Side-chain changes in a minibinder for a minor capsid protein

The starting design is a 74-residue minibinder that lays its second and third helices across the strands of its target, a minor capsid protein. All structures here are models, and every gain, loss or tie in binding is computed rather than measured.

Target sequence: MTVSKALIQWLYGYGNIQIDERIETDVLAQQAISYALYKEPNAIVDTYIDGSQMRTEYYTFLARRNTQIEVERQDNNVFLEELENWIDEKNLNGELPQLDGNRYCEDVSVSSGLYLYTNEDSQAVYALTIQIKYRKELN

Starting binder sequence: DNPYSFVSKKKREEVLRKLDRLKDTKNENTRHLVAKIRLPLAIQVEPEDDEFDIEQRHALLDILEDLLDEILNQ

Computed backbone of the complex, before any changes:
């Protein structure tokens, strides 16, 4: 299982409720994909003498919501703030993504967040940059 | 030979061109989008053959293309 897949499965503990919430009116039921996770370049890698690594990787999480029916567009930052707080709580409690094989997650945090609002009659897109730190050991 | 990889590359180039059209816009949120997404999207660092990562890249590009088309058509 890739780091990307483990991270998005972990985010399902929050994102499924907030991103693809119920629904649903008939309009919302027509969406095929409401979110995407994309690995950013420029990982920070510290390599030890035995070849093991401490890796810091960054992921962009995008979430799209249909705003044509939703009355709460004025609460644009509530989604980002709530998701960031959920991630911080999970990190504080040691409830981190379960990585496969020789990788052990040590930290997940939000390194930046951005609300990308298109217009009032279309859709809203939320973006977060998520930082994950993990130890990778050689076999 | 992977049809997902080929489609992803063409769609990525289209999204990059749209981002370039918007880099000097006066809209601050649009400039932030361009600044946040342009460079990471232009640099290929992820495996192209992993089916999950290809699907996530397609989802990302679809979201961005829809958003950028709305901005450009205003």
């Amino acid at each position: 299982m890739t780091v990307s897949k483990a991270l998005i499965q972990w985010l399902y503990g929050y994102g499924n409720i907030q991103i693809d919430e119920r629904i649903e009116t008939d309009v919302l039921a027509q969406q095929a994909i409401s979110y995407a996770l994309y690995k950013e370049p420029n990982a920070i890698v510290d390599t030890y003498i035995d070849g093991s690594q401490m890796r810091t990787e960054y992921y962009t999480f995008l979430a799209r919501r249909n705003t044509q029916i939703e009355v709460e567009r004025q609460d644009n930052n509530v989604f980002l703030e709530e998701l960031e707080n959920w991630i911080d709580e999970k990190n504080l409690n040691g409830e981190l993504p379960q990585l496969d094989g020789n990788r052990y997650c040590e930290d997940v945090s939000v390194s930046s967040g951005l609300y990308l609002y298109t217009n009032e009659d279309s859709q809203a897109v939320y973006a977060l940059t998520i930082q994950i730190k993990y130890r990778k050991e050689l076999n | 030979d992977n049809p997902y990889s080929f489609v992803s590359k063409k769609k990525r180039e289209e999204v990059l061109r749209k981002l370039d059209r918007l880099k000097d816009t006066k809209n601050e949120n649009t400039r932030h989008l361009v600044a946040k997404i342009r460079l990471p999207l232009a640099i290929q660092v992820e495996p192209e053959d992993d089916e999950f990562d290809i699907e996530q890249r397609h989802a990302l590009l679809d979201i961005l293309e829809d958003l950028l088309d709305e901005i450009l058509n205003q």

On binder helix 2, H32 and L33 rest on target L114 and L116, while P40 and L41 meet target P41 and Y38. On helix 3, F52 covers S4, K5 and I8 of a target helix, Q56 hydrogen bonds to the backbone of target L37, and R57 and L60 lean on target Y38. Farther along, binder D66 pairs with target R64, and binder L67 sits against target L116, T118 and V125. This design is the initial running best, and all mutations are in the binder.

Against the running best, E48D, A59M and E70D together are predicted to be equivalent. Binder position 48 has no lasting contact, and position 59 only grazes target Y35 and A36 with either side chain. D70 lies near the like charge of target E120, a cost perhaps offset by new contacts from helix 2 to target Y38.

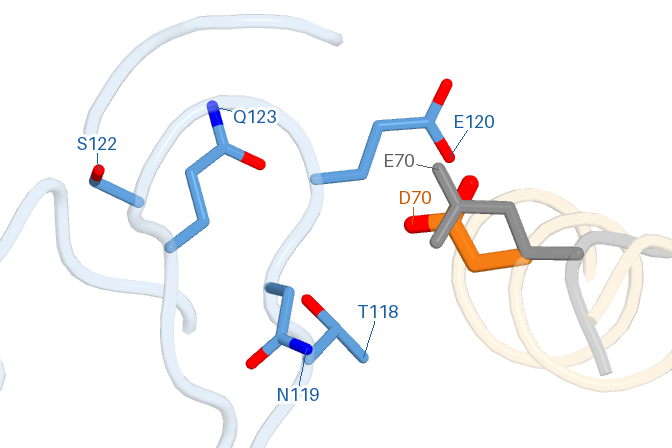
E70D is shown near target T118, E120 and Q123, with the old side chain gray, the new one orange and target residues blue. In every panel, a dashed line is a polar contact in that particular model; the discussion ignores those that don't recur across predictions.

If you make F52L and Q56W, predicted binding goes down. The model cannot place this design reliably, so only the old contacts offer clues. Leucine has less surface to cover the target helix, and tryptophan may not fit where glutamine bonds to the target L37 backbone.

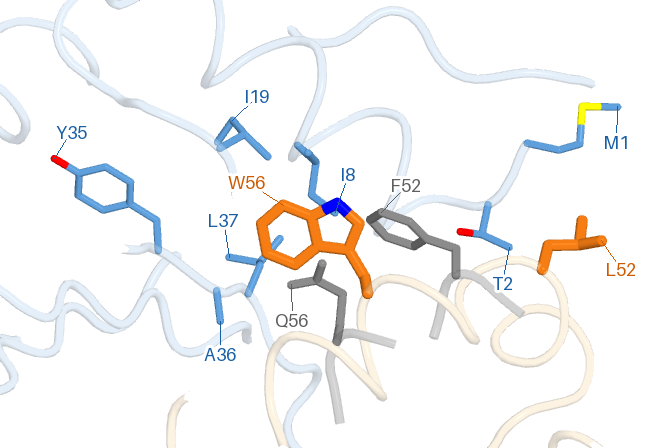
Q56W and F52L are shown with target I8, Y35 and L37.

Predicted affinity for the K36M, E46D and E70D variant stays about the same. Methionine gives up lysine's hydrogen bonds to target S112 and T129 and only brushes T60, L62 and A127. Both shortened acids remain marginal, and the binder shifts, moving its I43 from target P41 to Y38.

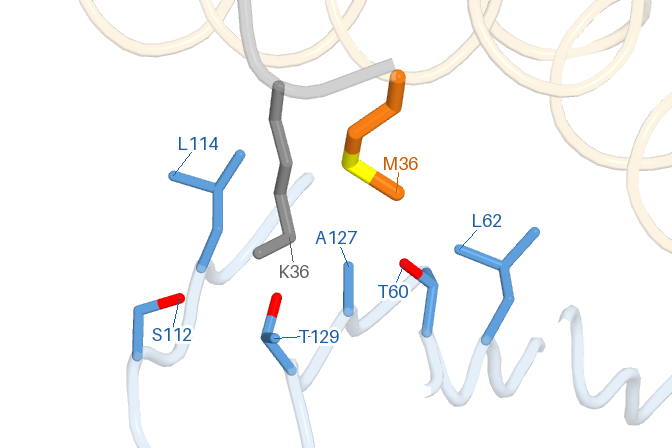
K36M is shown among target S112, A127 and T129.

Upon L41P, I63L and E70H, the complex is predicted to form less readily. No dependable arrangement emerges. Proline may distort helix 2 where L41 meets target Y38, though reshaping binder I63 against target Y35, or replacing the peripheral E70, could also contribute.

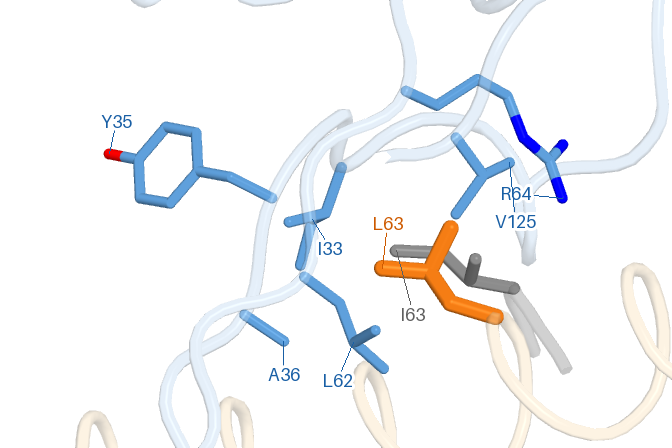
I63L is shown beside target I33, Y35 and V125.

The design with F52Q, R57Y and L60W is computed to be worse than the running best. Its placement is uncertain. Glutamine removes an aromatic ring from the target helix, while two new rings may crowd target Y38, where R57 and L60 previously rest.

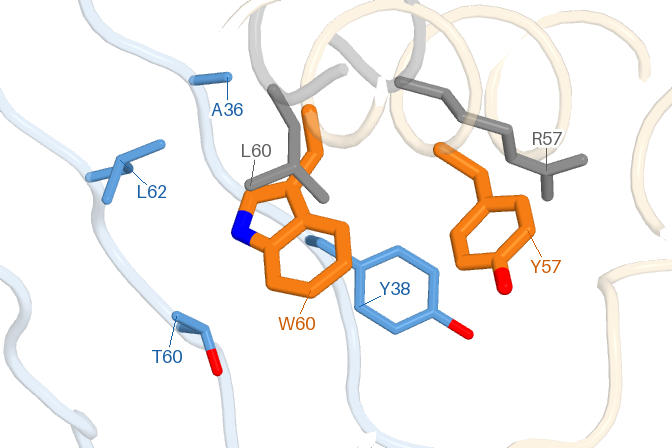
L60W and R57Y are shown with target Y38 and L62.

If you make K36H, P40V and R57W, expected binding falls. These mutations disturb the hydrogen bonds to target S112 and T129 and the packing on target P41 and Y38 all at once. Without a reliable model of the complex, their effects cannot be separated.

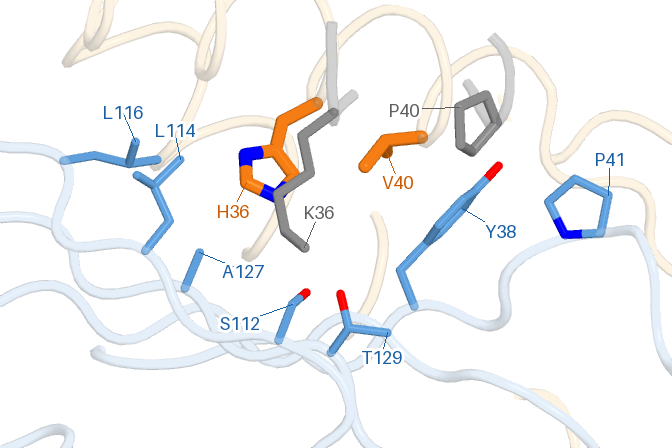
K36H and P40V are overlaid on the earlier pose near target Y38, P41 and S112.

Predicted affinity for the D53T, Q56T and I63V variant goes down. The binder finds no convincing position. The original residues reach target S4, L37 and Y35, respectively. The replacements may fall short of those partners, and two added beta-branched threonines may weaken helix 3.

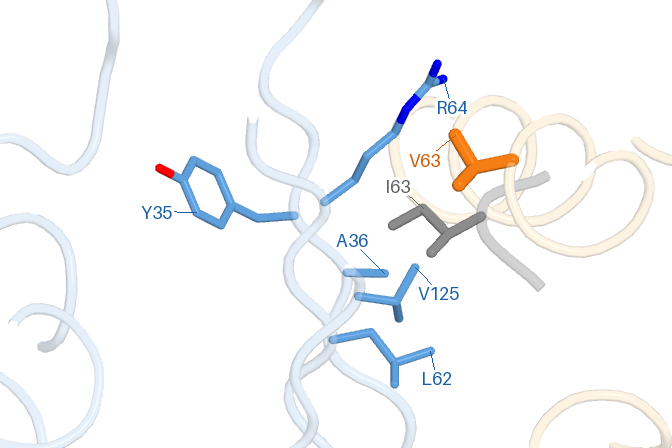
I63V is shown near target Y35, L62 and V125.

Upon L39R and L60A, the complex is predicted to form far more readily. Binder position 39 has no persistent contact before or after. A60 keeps target Y38 but releases L62, and binder L61 now reaches that tyrosine too. A smaller side chain may let the helix settle better, although arginine's share is unknown. Despite lost contacts with target L114 and T129, this becomes the running best, and both mutations carry forward.

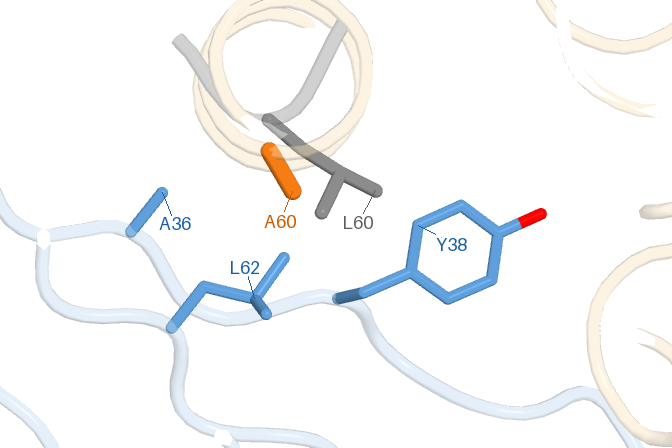
L60A is shown with target A36, Y38 and L62.

Relative to the new running best, E48K, F52L and L67Y are predicted to be worse. L52 loses the target helix and merely skims T2, and binder D53 loses its bond to target S4. Y67 keeps target L116, T118 and V125 but not Y117, while K48 makes no regular contact. The loosened start of helix 3 is a plausible cause.

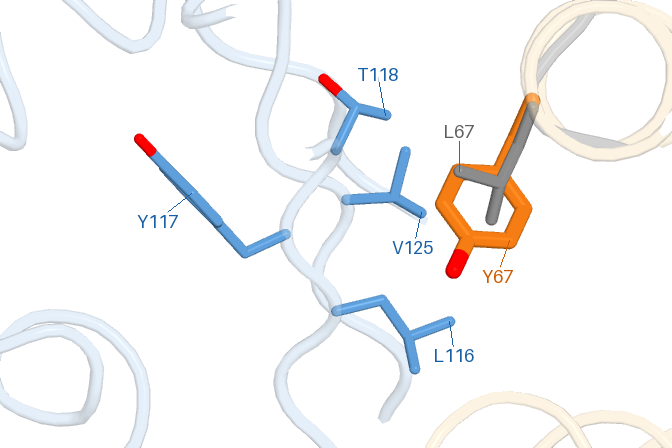
L67Y is shown against target L116, Y117, T118 and V125.

If you make P40N and V45F, predicted binding stays put. N40 gives up proline's contact with target E40, and F45 finds no steady partner. As the binder shifts, its L41 and R57 stop packing against target Y38, but its I43 arrives there and its E46 pairs with target K39. These exchanges appear to cancel.

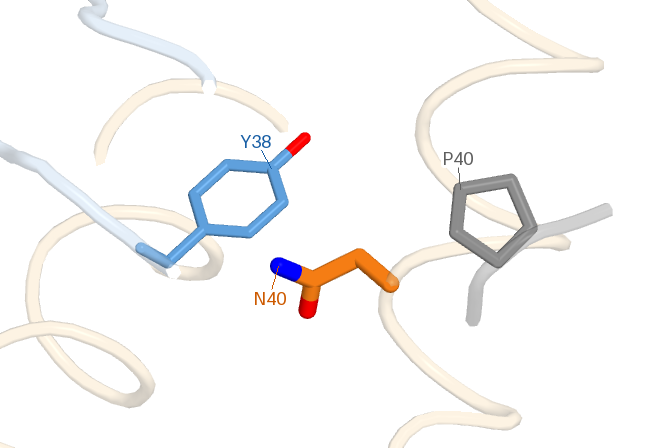
P40N is shown beside target Y38, with the old binder overlaid on the new pose.

Predicted affinity for the D50S and D53T variant drops sharply. No trustworthy placement remains. In the running best, D50 touches target T2 and D53 bonds to target S4. Losing those contacts may matter, but so may a change in local structure where the loop enters helix 3.

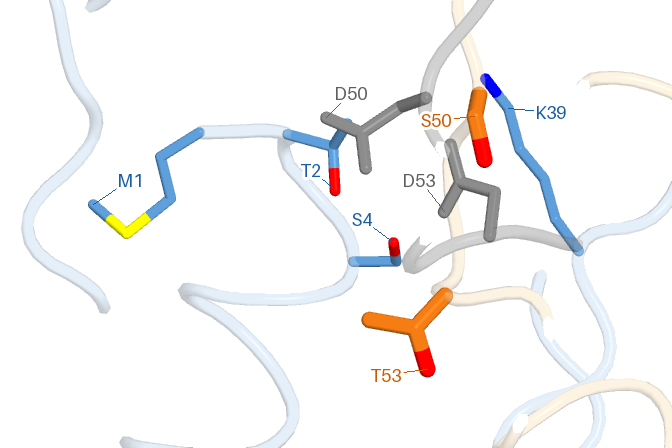
D53T and D50S are overlaid on the earlier pose near target T2 and S4.

Upon R57Q and L67R, the complex is expected to form far less readily. Its geometry is unresolved. R57 normally lies on target Y38 and bonds to the K39 backbone, which glutamine may be too short to do. Arginine at binder position 67 brings a charge to the greasy patch around target L116 and V125.

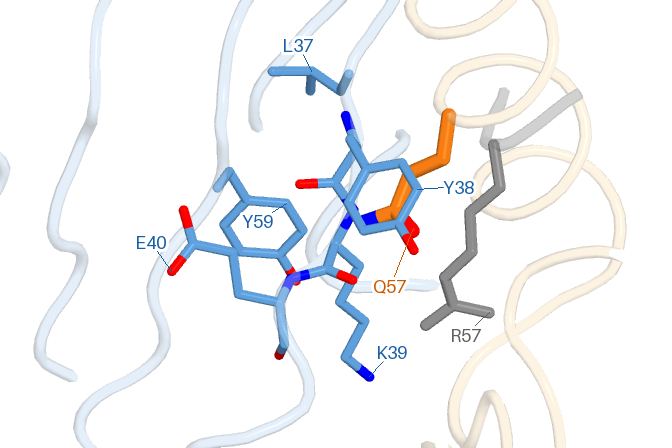
R57Q is overlaid on the earlier pose beside target Y38 and K39.

The combination of L33E, Q44F and E48R is computed to be far worse than the running best. The model settles on no clear pose. Binder Q44 and E48 have little or no contact to lose, so suspicion falls on placing an acid where L33 covers target L116.

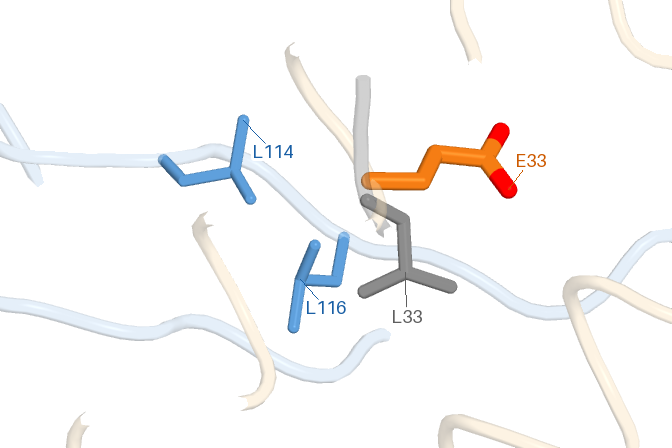
L33E is overlaid on the earlier pose with target L114 and L116.

If you make F52D and E70D, modelled binding goes down. D52 forms a salt bridge with target K5 but leaves S4 and I8, D70 loosens from target T118, and the binder shifts. The charge pair seems a poor substitute for the ring's broad coverage.

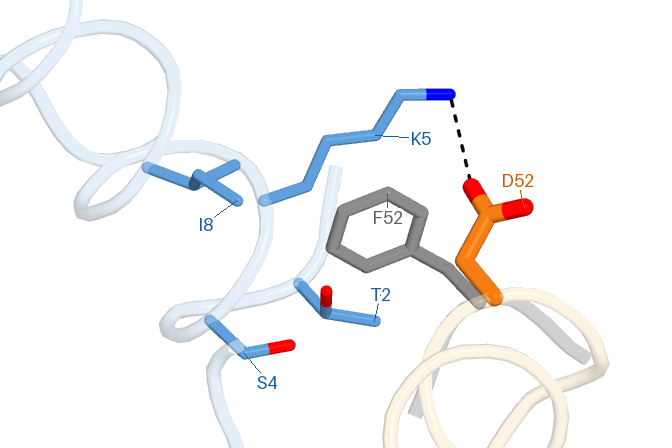
F52D is shown with target S4, K5 and I8.

Predicted affinity for the T30Q and K36M variant rises sharply. Binder position 30 has no stable contact either way, while position 36 trades a hydrogen bond to target S112 for nonpolar packing on L116. In the shifted pose, binder N29 bonds to the target Y117 backbone, binder H32 regains target L114, and binder R39 pairs with target E40. K36M appeared earlier in a neutral design, so any benefit probably depends on the accompanying mutations. Both changes carry forward in the new running best.

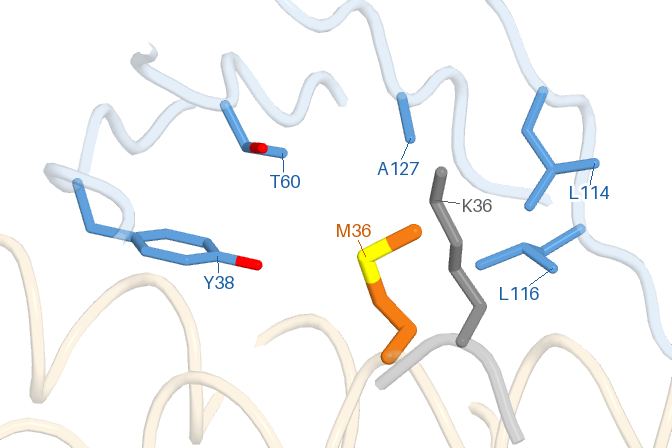
K36M is shown near target L114, L116 and A127, with the old binder overlaid on the new pose.

Upon D50H and L67Y, the complex is predicted to form less readily. H50 rests on target T2 and Y67 bonds to the target Y117 backbone, but binder N29 loses its hold on Y117 and binder L33 leaves target L116. The larger tyrosine may gain its bond at the expense of helix 2.

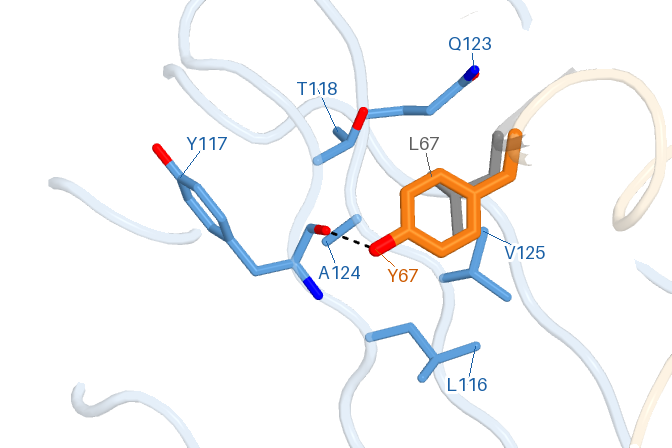
L67Y is shown among target L116, Y117, T118 and V125.

Compared with the running best, N29F, P40F and D66N are predicted to be about equivalent. F29 exchanges a backbone hydrogen bond for wider packing on target L116 and Y117, and F40 stays on target Y38. N66 replaces the salt bridge to target R64 with a hydrogen bond to Q123. The trades seem balanced, and none is kept.

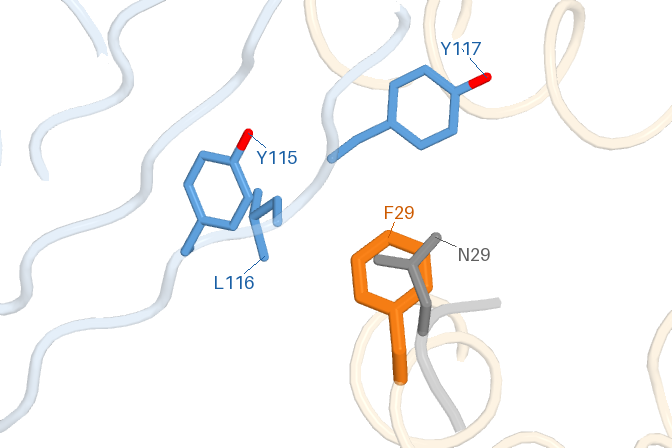
N29F is shown beside target Y115, L116 and Y117.

If you make Q56S and L67A, predicted binding weakens. Serine preserves the bond to the target L37 backbone. Alanine, however, touches only Y117 of the broad target patch that leucine covers, and binder N29 loses its contacts there. New bonds from binder E70 to target Y117 and N119 apparently do not compensate.

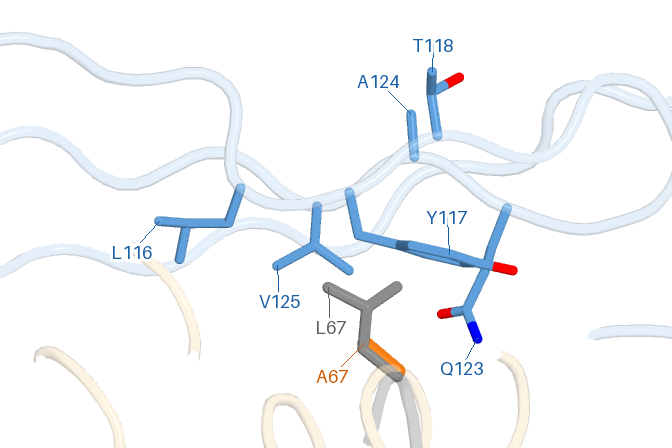
L67A is shown with target L116, Y117, T118 and V125.

Predicted affinity for the P40L, F52W and D53A variant goes up. L40 stays on target Y38 and may suit a helix better than proline. W52 spans target S4, K5 and I8, where phenylalanine in the running best reaches only K5 and I8, and binder M36 gains target A127. A53 abandons hydrogen bonds to target T2 and S4, so these are dispensable here, and the earlier losses with D53T may reflect threonine itself or its companion mutations. All three mutations are kept.

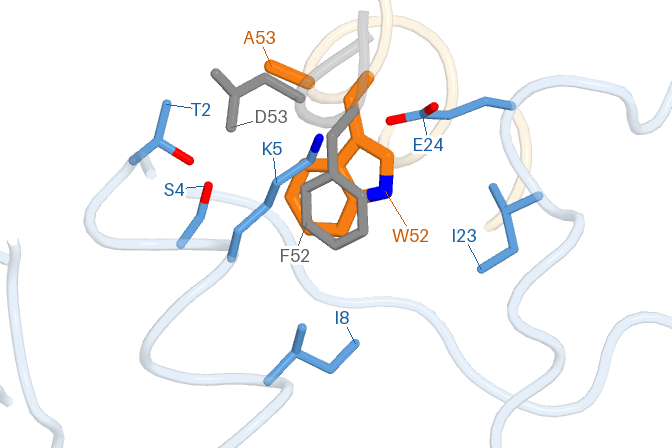
F52W and D53A are shown with target T2, S4, K5 and I8.

This last design is the best overall, with a confidently modelled interface and far better predicted binding than the start. It carries T30Q, K36M, L39R, P40L, F52W, D53A and L60A.

Final binder sequence: DNPYSFVSKKKREEVLRKLDRLKDTKNENQRHLVAMIRRLLAIQVEPEDDEWAIEQRHAALDILEDLLDEILNQ

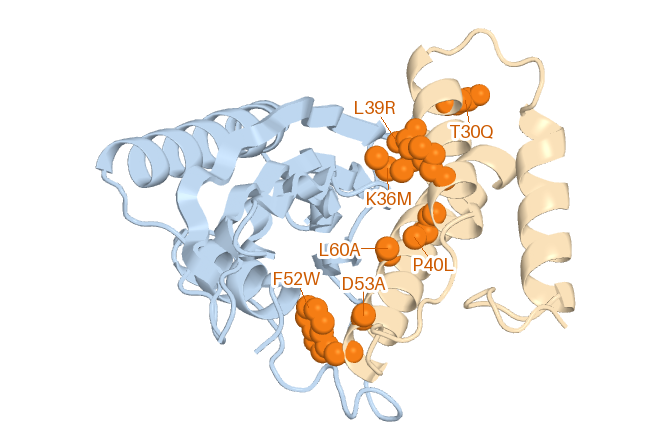
The whole final complex is shown with the target pale blue, the binder pale orange and side chains that differ from the start as orange spheres.

The predictions favor a binder whose third helix is anchored at both ends: a large aromatic at position 52 against target S4, K5 and I8, and leucine at 67 against target L116, T118 and V125. Between them, they favor a small residue at 60 beside target Y38, a hydrogen-bonding side chain at 56 for the target L37 backbone, and retention of binder R57 and I63. On helix 2, nonpolar residues at 33 and 36 suit the surface around target L116 and A127. Binder position 40 accepts varied side chains, and 29 and 66 appear to allow some exchange.

The predictions disfavor charge at binder positions 33 and 67, tyrosine or alanine at 67, smaller or polar residues at 52, bulky rings at 56, 57 and 60, proline at 41, and threonine early in helix 3. Because every design changes several residues together, each preference is an inference, best supported at positions 52 and 67, where several different replacements point the same way.